This site on the DUF4830 domain-containing protein from Bacillales is mostly loop, with greasy side chains and prolines mixed among charged and polar groups. A minibinder has to cover the nonpolar patches without stranding the polar ones. Nothing here is measured: every structure and every effect on binding comes from a model.

Target: MKVQWWLIGAVMLLVVGAGYNVYKIKEDTTSATQLAAADDRIKLADYVSGEWDAVVVVTPYTSEQEMRNFGIPTSRLRNTSITYLDDRVLLAFFEGDRFVKYCYVQQVSGIPYTMRLTRDEAVLEKVKLL

Starting binder: GRVVRARSFEELRRVVEEALRRPPGALRVFLRDPRSGERYYLALRYPDDPEARARFLRRLEEVRRLFERYGGEDISAEVFIN

Modelled complex:
């Protein structure tokens, strides 16, 4: 009888831990590394592989609610620091309405507010932090 | 948010000062060196800590020097205010 209680607790801890690791989505560091090494003018289709047809470019200080309005599953992201960091943008990749992956890249010009670009439109210009 | 194009440093300074009087908010300032084509960026979220404010003001001084160098006719700043 007593073994049942602490064993149940241990199993629940493992389930919670496993659930967290599956539920949360890590940044696509492969794309982040390639984009960091890229020239100042970036055609995203040349650097970010996989099946995606659109990207939401999230500008600094965009709220989690605004991100959700664009279809970004903010409760599932391990890193939503874009809401308070000002030296980068978040790129959220989509296939249709399905969120695929995300990564951070340094700040870019020409993006006044959070917006969706198609794969063909997704050309960004890096800016130098002054 | 709104976007303002400042064609002189005095205009930029007025826009920044006006924005800072209405916390909370954020400023993102973009400009391009018309000769080199180099693109520059500075930002501040407010209310801010003294260190963040000081860094922003130092960067704004660099912007002033760029405006002086090019006489305002060849350079402008785009200010995004959240």
């Amino acid at each position: 009888m007593k073994v049942q209680w602490w064993l149940i607790g241990a199993v629940m801890l493992l389930v919670v831990g496993a659930g967290y690791n599956v539920y949360k989505i890590k940044e696509d560091t492969t794309s982040a590394t390639q984009l960091a090494a890229a020239d100042d003018r970036i055609k995203l289709a040349d650097y970010v592989s996989g099946e995606w047809d659109a990207v939401v470019v999230v500008t600094p200080y965009t709220s989690e609610q605004e991100m959700r309005n664009f279809g970004i599953p903010t409760s599932r992201l391990r890193n939503t620091s874009i809401t308070y960091l000002d030296d980068r943008v978040l790129l959220a990749f989509f296939e249709g309405d399905r969120f695929v992956k995300y990564c951070y890249v340094q700040q870019v010009s020409g993006i006044p507010y959070t917006m969706r670009l198609t794969r063909d439109e997704a050309v960004l210009e890096k800016v130098k932090l002054l | 948010g709104r976007v303002v194009r400042a064609r002189s440093f005095e205009e930029l300074r007025r826009v920044v000062e006006e924005a800072l009087r209405r916390p909370p908010g954020a400023l993102r300032v973009f400009l391009r060196d018309p000769r080199s084509g180099e693109r520059y960026y500075l930002a501040l979220r407010y209310p801010d800590d003294p260190e963040a404010r000081a860094r922003f003001l130092r960067r704004l001084e660099e912007v002033r020097r760029l405006f002086e160098r090019y006489g305002g006719e060849d350079i402008s700043a785009e200010v995004f205010i959240n």

Each candidate is built on and compared with the baseline, the best design so far. Edited residues belong to the binder, and the partners they touch to the target.

## Candidate 1: position 43

Isoleucine goes in place of Ala43, a third-strand residue resting against the target's Asp86. With this edit, predicted binding weakens. No reliable pose emerges; a branched hydrocarbon may crowd the carboxylate.

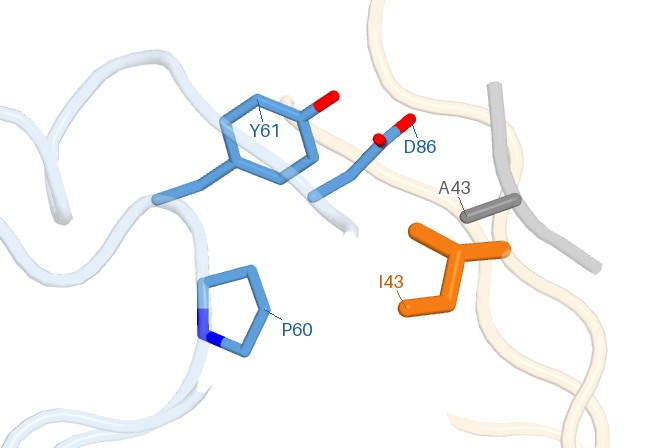
Ala43 to isoleucine, with the old side chain gray, the new one orange, and target Pro60, Tyr61 and Asp86 blue. Throughout, dashed lines are the polar contacts of just the one model drawn; only those that persist from model to model count as bonds in the text.

## Candidate 2: positions 44 and 62

Methionine goes in place of Leu44, which grazes target Tyr61, and isoleucine in place of Glu62, which meets Leu130 from the second helix. It would seem that the pair leaves predicted affinity much higher, and this becomes the baseline.

Met44 only brushes Tyr61 and Asp86, while Ile62 keeps the Leu130 contact. Binder Tyr41 gains packing on Lys128 but loses its Asp86 packing and Gln107 hydrogen bond. Hydrocarbon plausibly suits leucine better than a carboxylate does, though neither edit is tested alone.

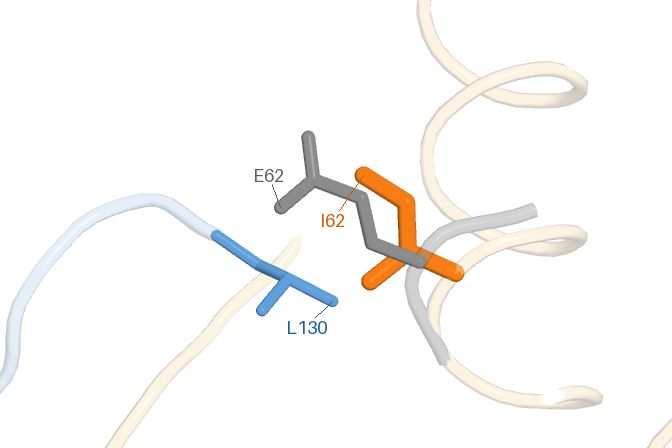
Glu62 to isoleucine, beside target Leu130.

## Candidate 3: positions 3 and 62

Lysine goes in place of Val3, a first-strand contact for target Pro112, and valine in place of Ile62, on Leu130. This binder is predicted to grip far worse. Val62 still reaches Leu130, but Lys3 finds no stable partner, and binder Arg28 and Phe30 shed contacts. Reduced nonpolar cover at either spot could be responsible.

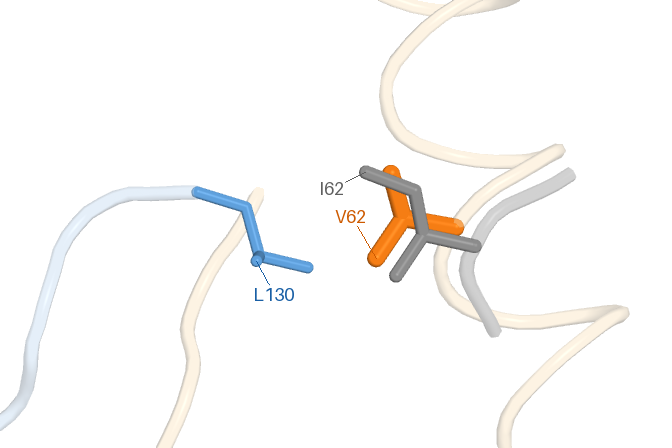
Ile62 to valine, beside target Leu130.

## Candidate 4: position 30

Tyrosine goes in place of Phe30, which lies across target Gln107, Ser109 and Val127 from the second strand. Taken alone, this variant may well bind much less tightly, by prediction. Tyr30 keeps only Ser109, and binder Tyr41 regains its Gln107 hydrogen bond but leaves Lys128. The added hydroxyl probably pushes the ring off its seat.

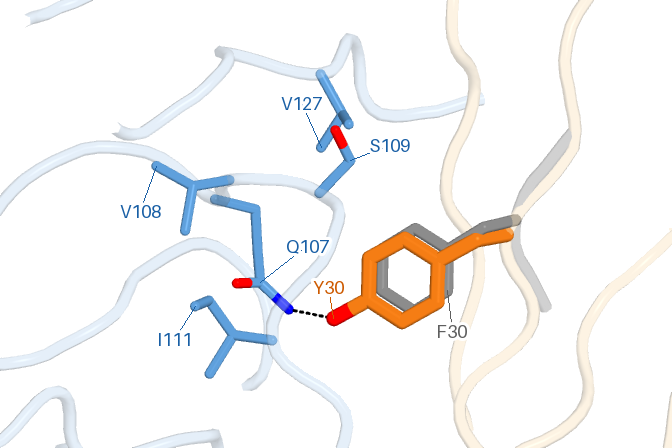
Phe30 to tyrosine, near target Gln107, Ser109 and Val127.

## Candidate 5: position 63

Aspartate goes in place of Val63, a second-helix residue at the fringe of target Leu130. With it, computed binding drops sharply, leaving no dependable pose. So slight a contact explains little; the charge may disturb the binder's own packing.

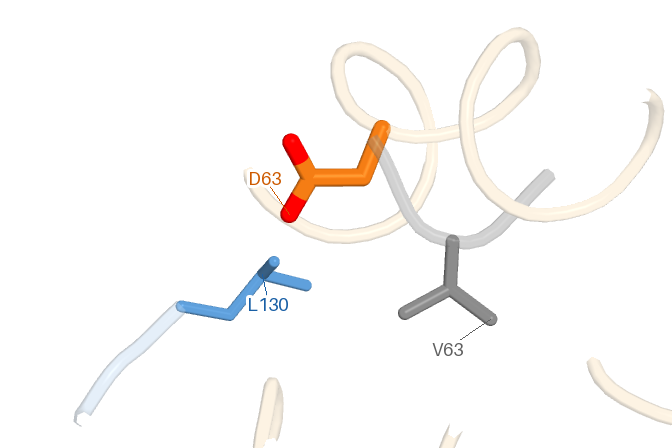
Val63 to aspartate, overlaid on the earlier pose beside target Leu130.

## Candidate 6: positions 28 and 80

Histidine goes in place of Arg28, which lies on target Thr59 and Pro60 and hydrogen-bonds to the backbone of Ile111 and Pro112. Leucine goes in place of Phe80, which covers those last two residues. Modelled affinity comes out much lower.

His28 touches Pro60 and Tyr61 without the backbone bonds, and Leu80 shifts to Pro112 and Tyr113. A new salt bridge from binder Arg59 to Asp86 doesn't compensate. Histidine likely lacks arginine's reach, though either edit could contribute.

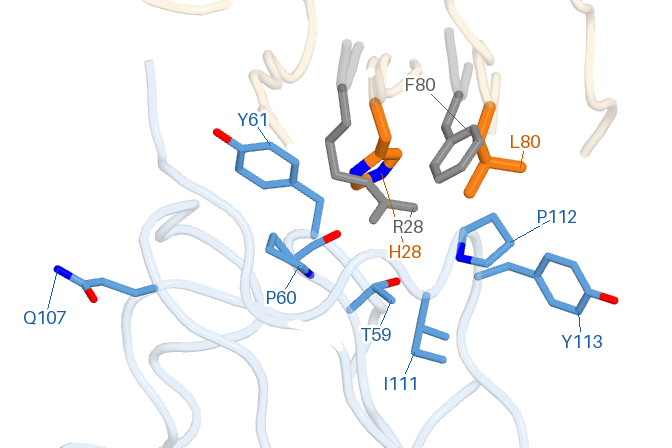
Arg28 to histidine and Phe80 to leucine, near target Pro60, Ile111 and Pro112.

## Candidate 7: positions 2 and 82

Glycine goes in place of Arg2, which has no lasting target contact, and phenylalanine in place of Asn82, which skims Pro60. The predicted grip is far worse, and placement becomes uncertain. Glycine might loosen the first strand, or the ring might crowd the target.

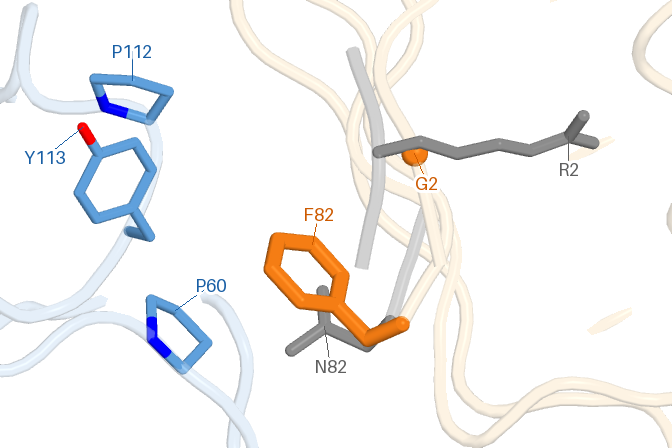
Asn82 to phenylalanine and Arg2 to glycine, with target Pro60, Pro112 and Tyr113.

## Candidate 8: positions 42 and 80

Methionines go in place of Leu42, which brushes target Leu129 and Leu130, and Phe80, on Ile111 and Pro112. This variant is expected to bind much less tightly. Met42 settles on Leu130, but Met80 holds only Pro112. Both replacements of Phe80 lose Ile111, hinting that a broad ring fits best, although neither is isolated.

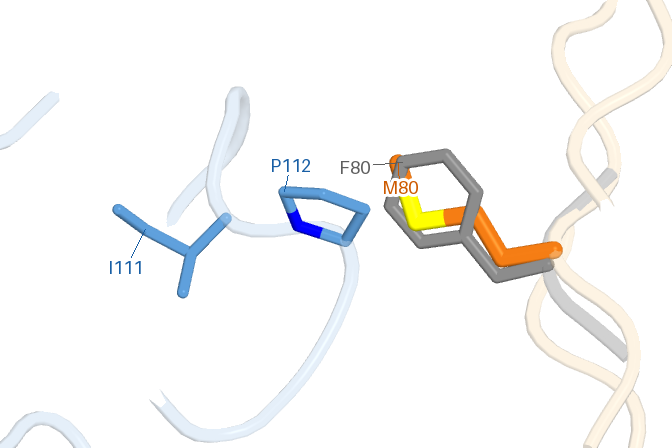
Phe80 to methionine, beside target Ile111 and Pro112.

## Candidate 9: position 28

Tyrosine goes in place of Arg28, the hydrogen-bond donor to the target's Ile111 and Pro112 backbone. With this edit, predicted binding weakens greatly and no convincing pose remains. Like histidine, tyrosine presumably cannot mimic a flexible chain tipped with several donors.

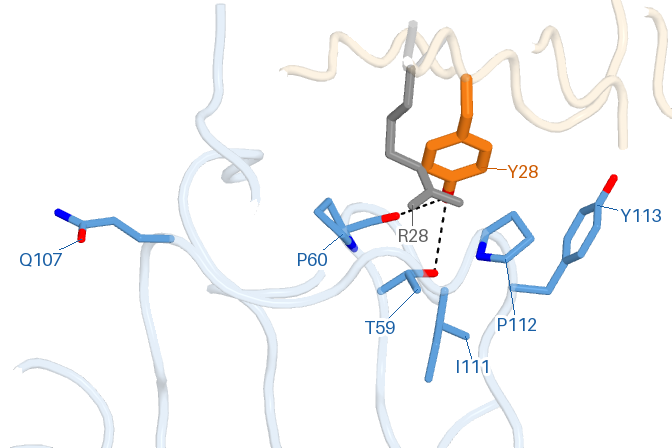
Arg28 to tyrosine, near target Thr59, Pro60, Ile111 and Pro112.

## Candidate 10: position 30

Valine goes in place of Phe30, the ring on target Gln107, Ser109 and Val127. It would seem that this leaves computed affinity far lower. The pose is unresolved, perhaps because valine is too short to span the patch.

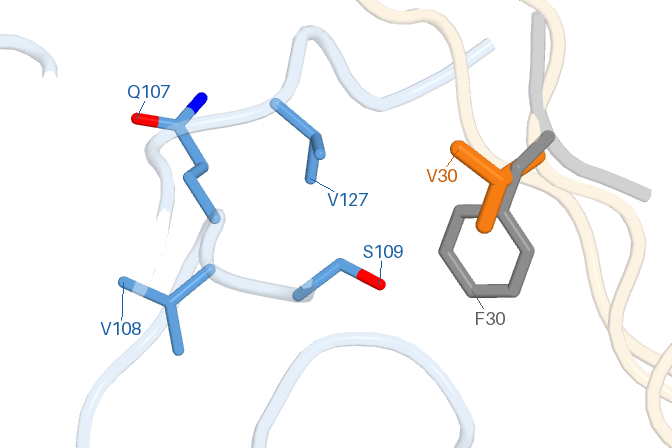
Phe30 to valine, near target Gln107, Ser109 and Val127.

## Candidate 11: position 26

Asparagine goes in place of Ala26, a second-strand neighbour of target Tyr61. With it, the binder is predicted to grip better, and this becomes the baseline.

Asn26 still rests on Tyr61. The gains appear in the binder's fourth strand, where Phe80 adds Gly110 and Asn82 hydrogen-bonds to the Pro112 backbone. A small shift in seating may explain this, since the new amide shows no hydrogen bond to the target.

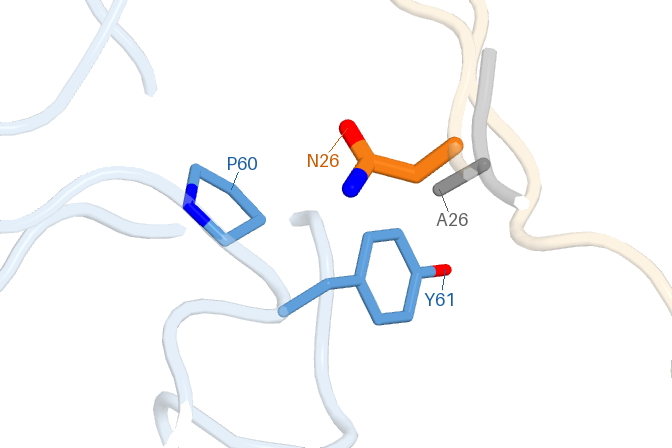
Ala26 to asparagine, beside target Pro60 and Tyr61.

## Candidate 12: positions 30 and 38

Serine goes in place of Phe30, on the target's Val127 patch, and threonine in place of Glu38, which forms a salt bridge with Lys128. The variant may well bind far less tightly, the model suggests, and has no trustworthy pose. Losing the ring and losing the charge pair could each be costly.

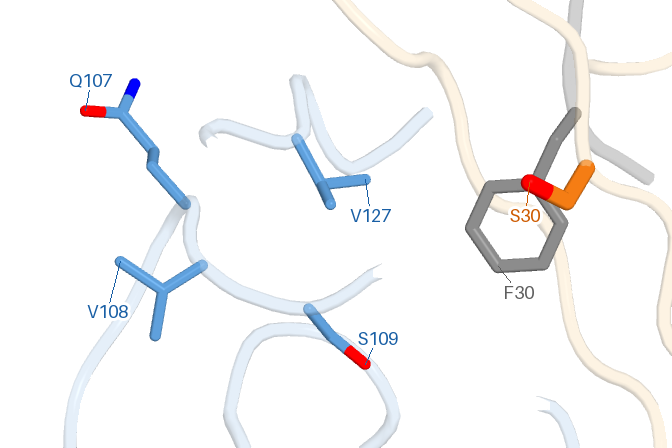
Phe30 to serine, near target Gln107, Ser109 and Val127.

## Candidate 13: positions 38 and 44

Lysine goes in place of Glu38, the partner of target Lys128, and phenylalanine in place of Met44, which grazes Tyr61 and Asp86. Predicted binding falls steeply, with no settled pose. Lysine facing lysine should repel, but the bulkier residue 44 may also interfere.

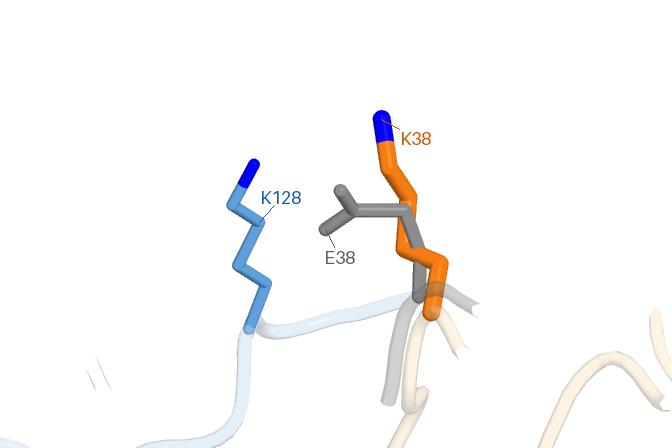
Glu38 to lysine, overlaid on the earlier pose beside target Lys128.

## Candidate 14: position 59

Phenylalanine goes in place of Arg59, which reaches from the second helix to lie on target Leu129 and hydrogen-bond to the Leu130 backbone. Modelled affinity ends up much lower, and the pose is unreliable. The ring cannot donate that bond, which probably matters.

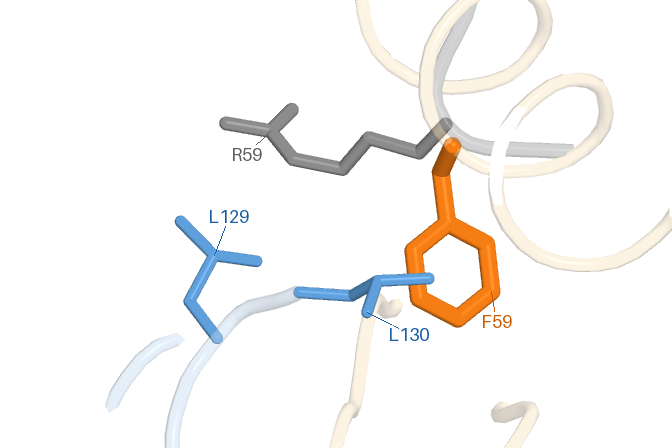
Arg59 to phenylalanine, overlaid on the earlier pose near target Leu129 and Leu130.

## Candidate 15: positions 41 and 45

Methionine goes in place of Tyr41, which contacts target Gln107, Val127, Lys128 and Leu129 and pairs backbones with Lys128 and Leu130. Tyrosine goes in place of Arg45, on Tyr61. The computed grip is far worse, with no clear placement. Losing the central ring is a plausible cause, but the edits can't be separated.

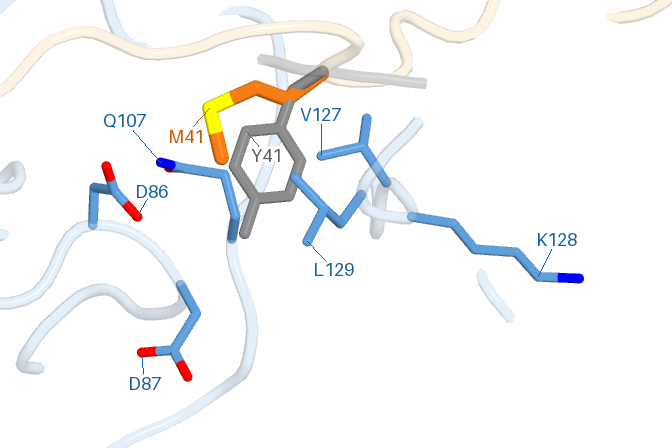
Tyr41 to methionine, overlaid on the earlier pose near target Gln107, Val127 and Leu129.

## Candidate 16: positions 44 and 45

Lysine goes in place of Met44, at the edge of target Tyr61 and Asp86, and asparagine in place of Arg45, on Tyr61. This variant is expected to bind much less tightly and yields no firm pose. Lysine may unsettle local packing, or asparagine may fall short of the ring.

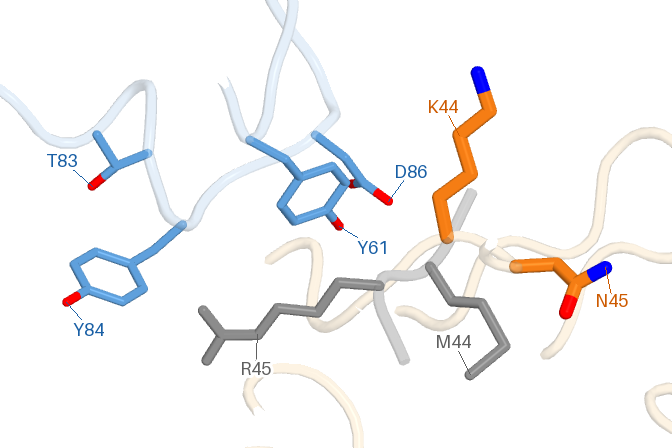
Met44 to lysine and Arg45 to asparagine, near target Tyr61, Tyr84 and Asp86.

## Candidate 17: position 41

Phenylalanine goes in place of Tyr41, the ring against target Gln107 and Val127 through Leu129. With only the hydroxyl removed, predicted binding weakens greatly and the pose becomes uncertain. The baseline's contacts don't explain this, as they show no hydrogen bond from that hydroxyl. It may simply suit the polar surroundings.

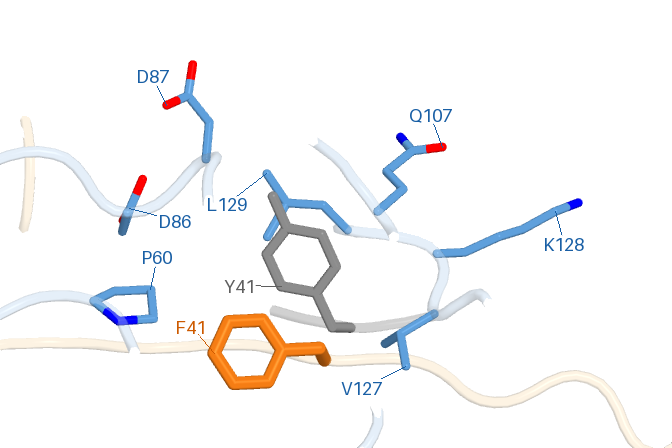
Tyr41 to phenylalanine, near target Asp86, Asp87, Gln107 and Val127.

## Candidate 18: positions 41 and 63

Phenylalanine again goes in place of Tyr41, on the target's terminal segment, now with glutamine in place of Val63, near Leu130. It would seem that predicted affinity is far lower, again without a credible pose. The ring edit suffices for that, so glutamine's own effect is unknown.

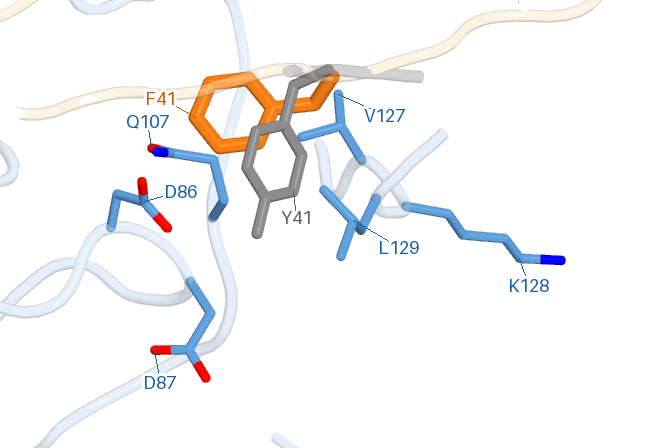
Tyr41 to phenylalanine, overlaid on the earlier pose near target Asp86, Gln107 and Val127.

## What this target wants

The best design is candidate 11, carrying Asn26, Met44 and Ile62. It has a confidently modelled interface and is predicted to bind far better than the start.

Final binder: GRVVRARSFEELRRVVEEALRRPPGNLRVFLRDPRSGERYYLAMRYPDDPEARARFLRRLEIVRRLFERYGGEDISAEVFIN

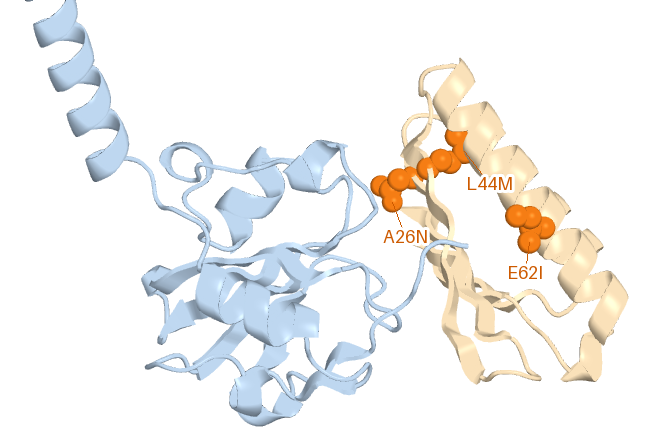
The final complex, with the target pale blue, the binder pale orange and the changed side chains as orange spheres.

The predictions favor a binder strand that pairs, through Arg39 and Tyr41, with the target's Lys128 and Leu130 backbone, flanked by salt bridges from binder Glu38 to Lys128 and binder Arg39 to Glu125. The binder's central rings are not interchangeable: position 30 prefers phenylalanine and position 41 tyrosine. Arginines at 28 and 59 supply long donors to the target's backbone, and asparagine is favored at 26, beside Tyr61.

Less certainly, because the edits come in pairs, the predictions favor isoleucine at 62 against Leu130, methionine at 44, and Val3 and Phe80 around Pro112. They argue against bulk at 43, an acid at 63, rings in place of Arg28 or Arg59, and probably a positive charge facing the target's Lys128.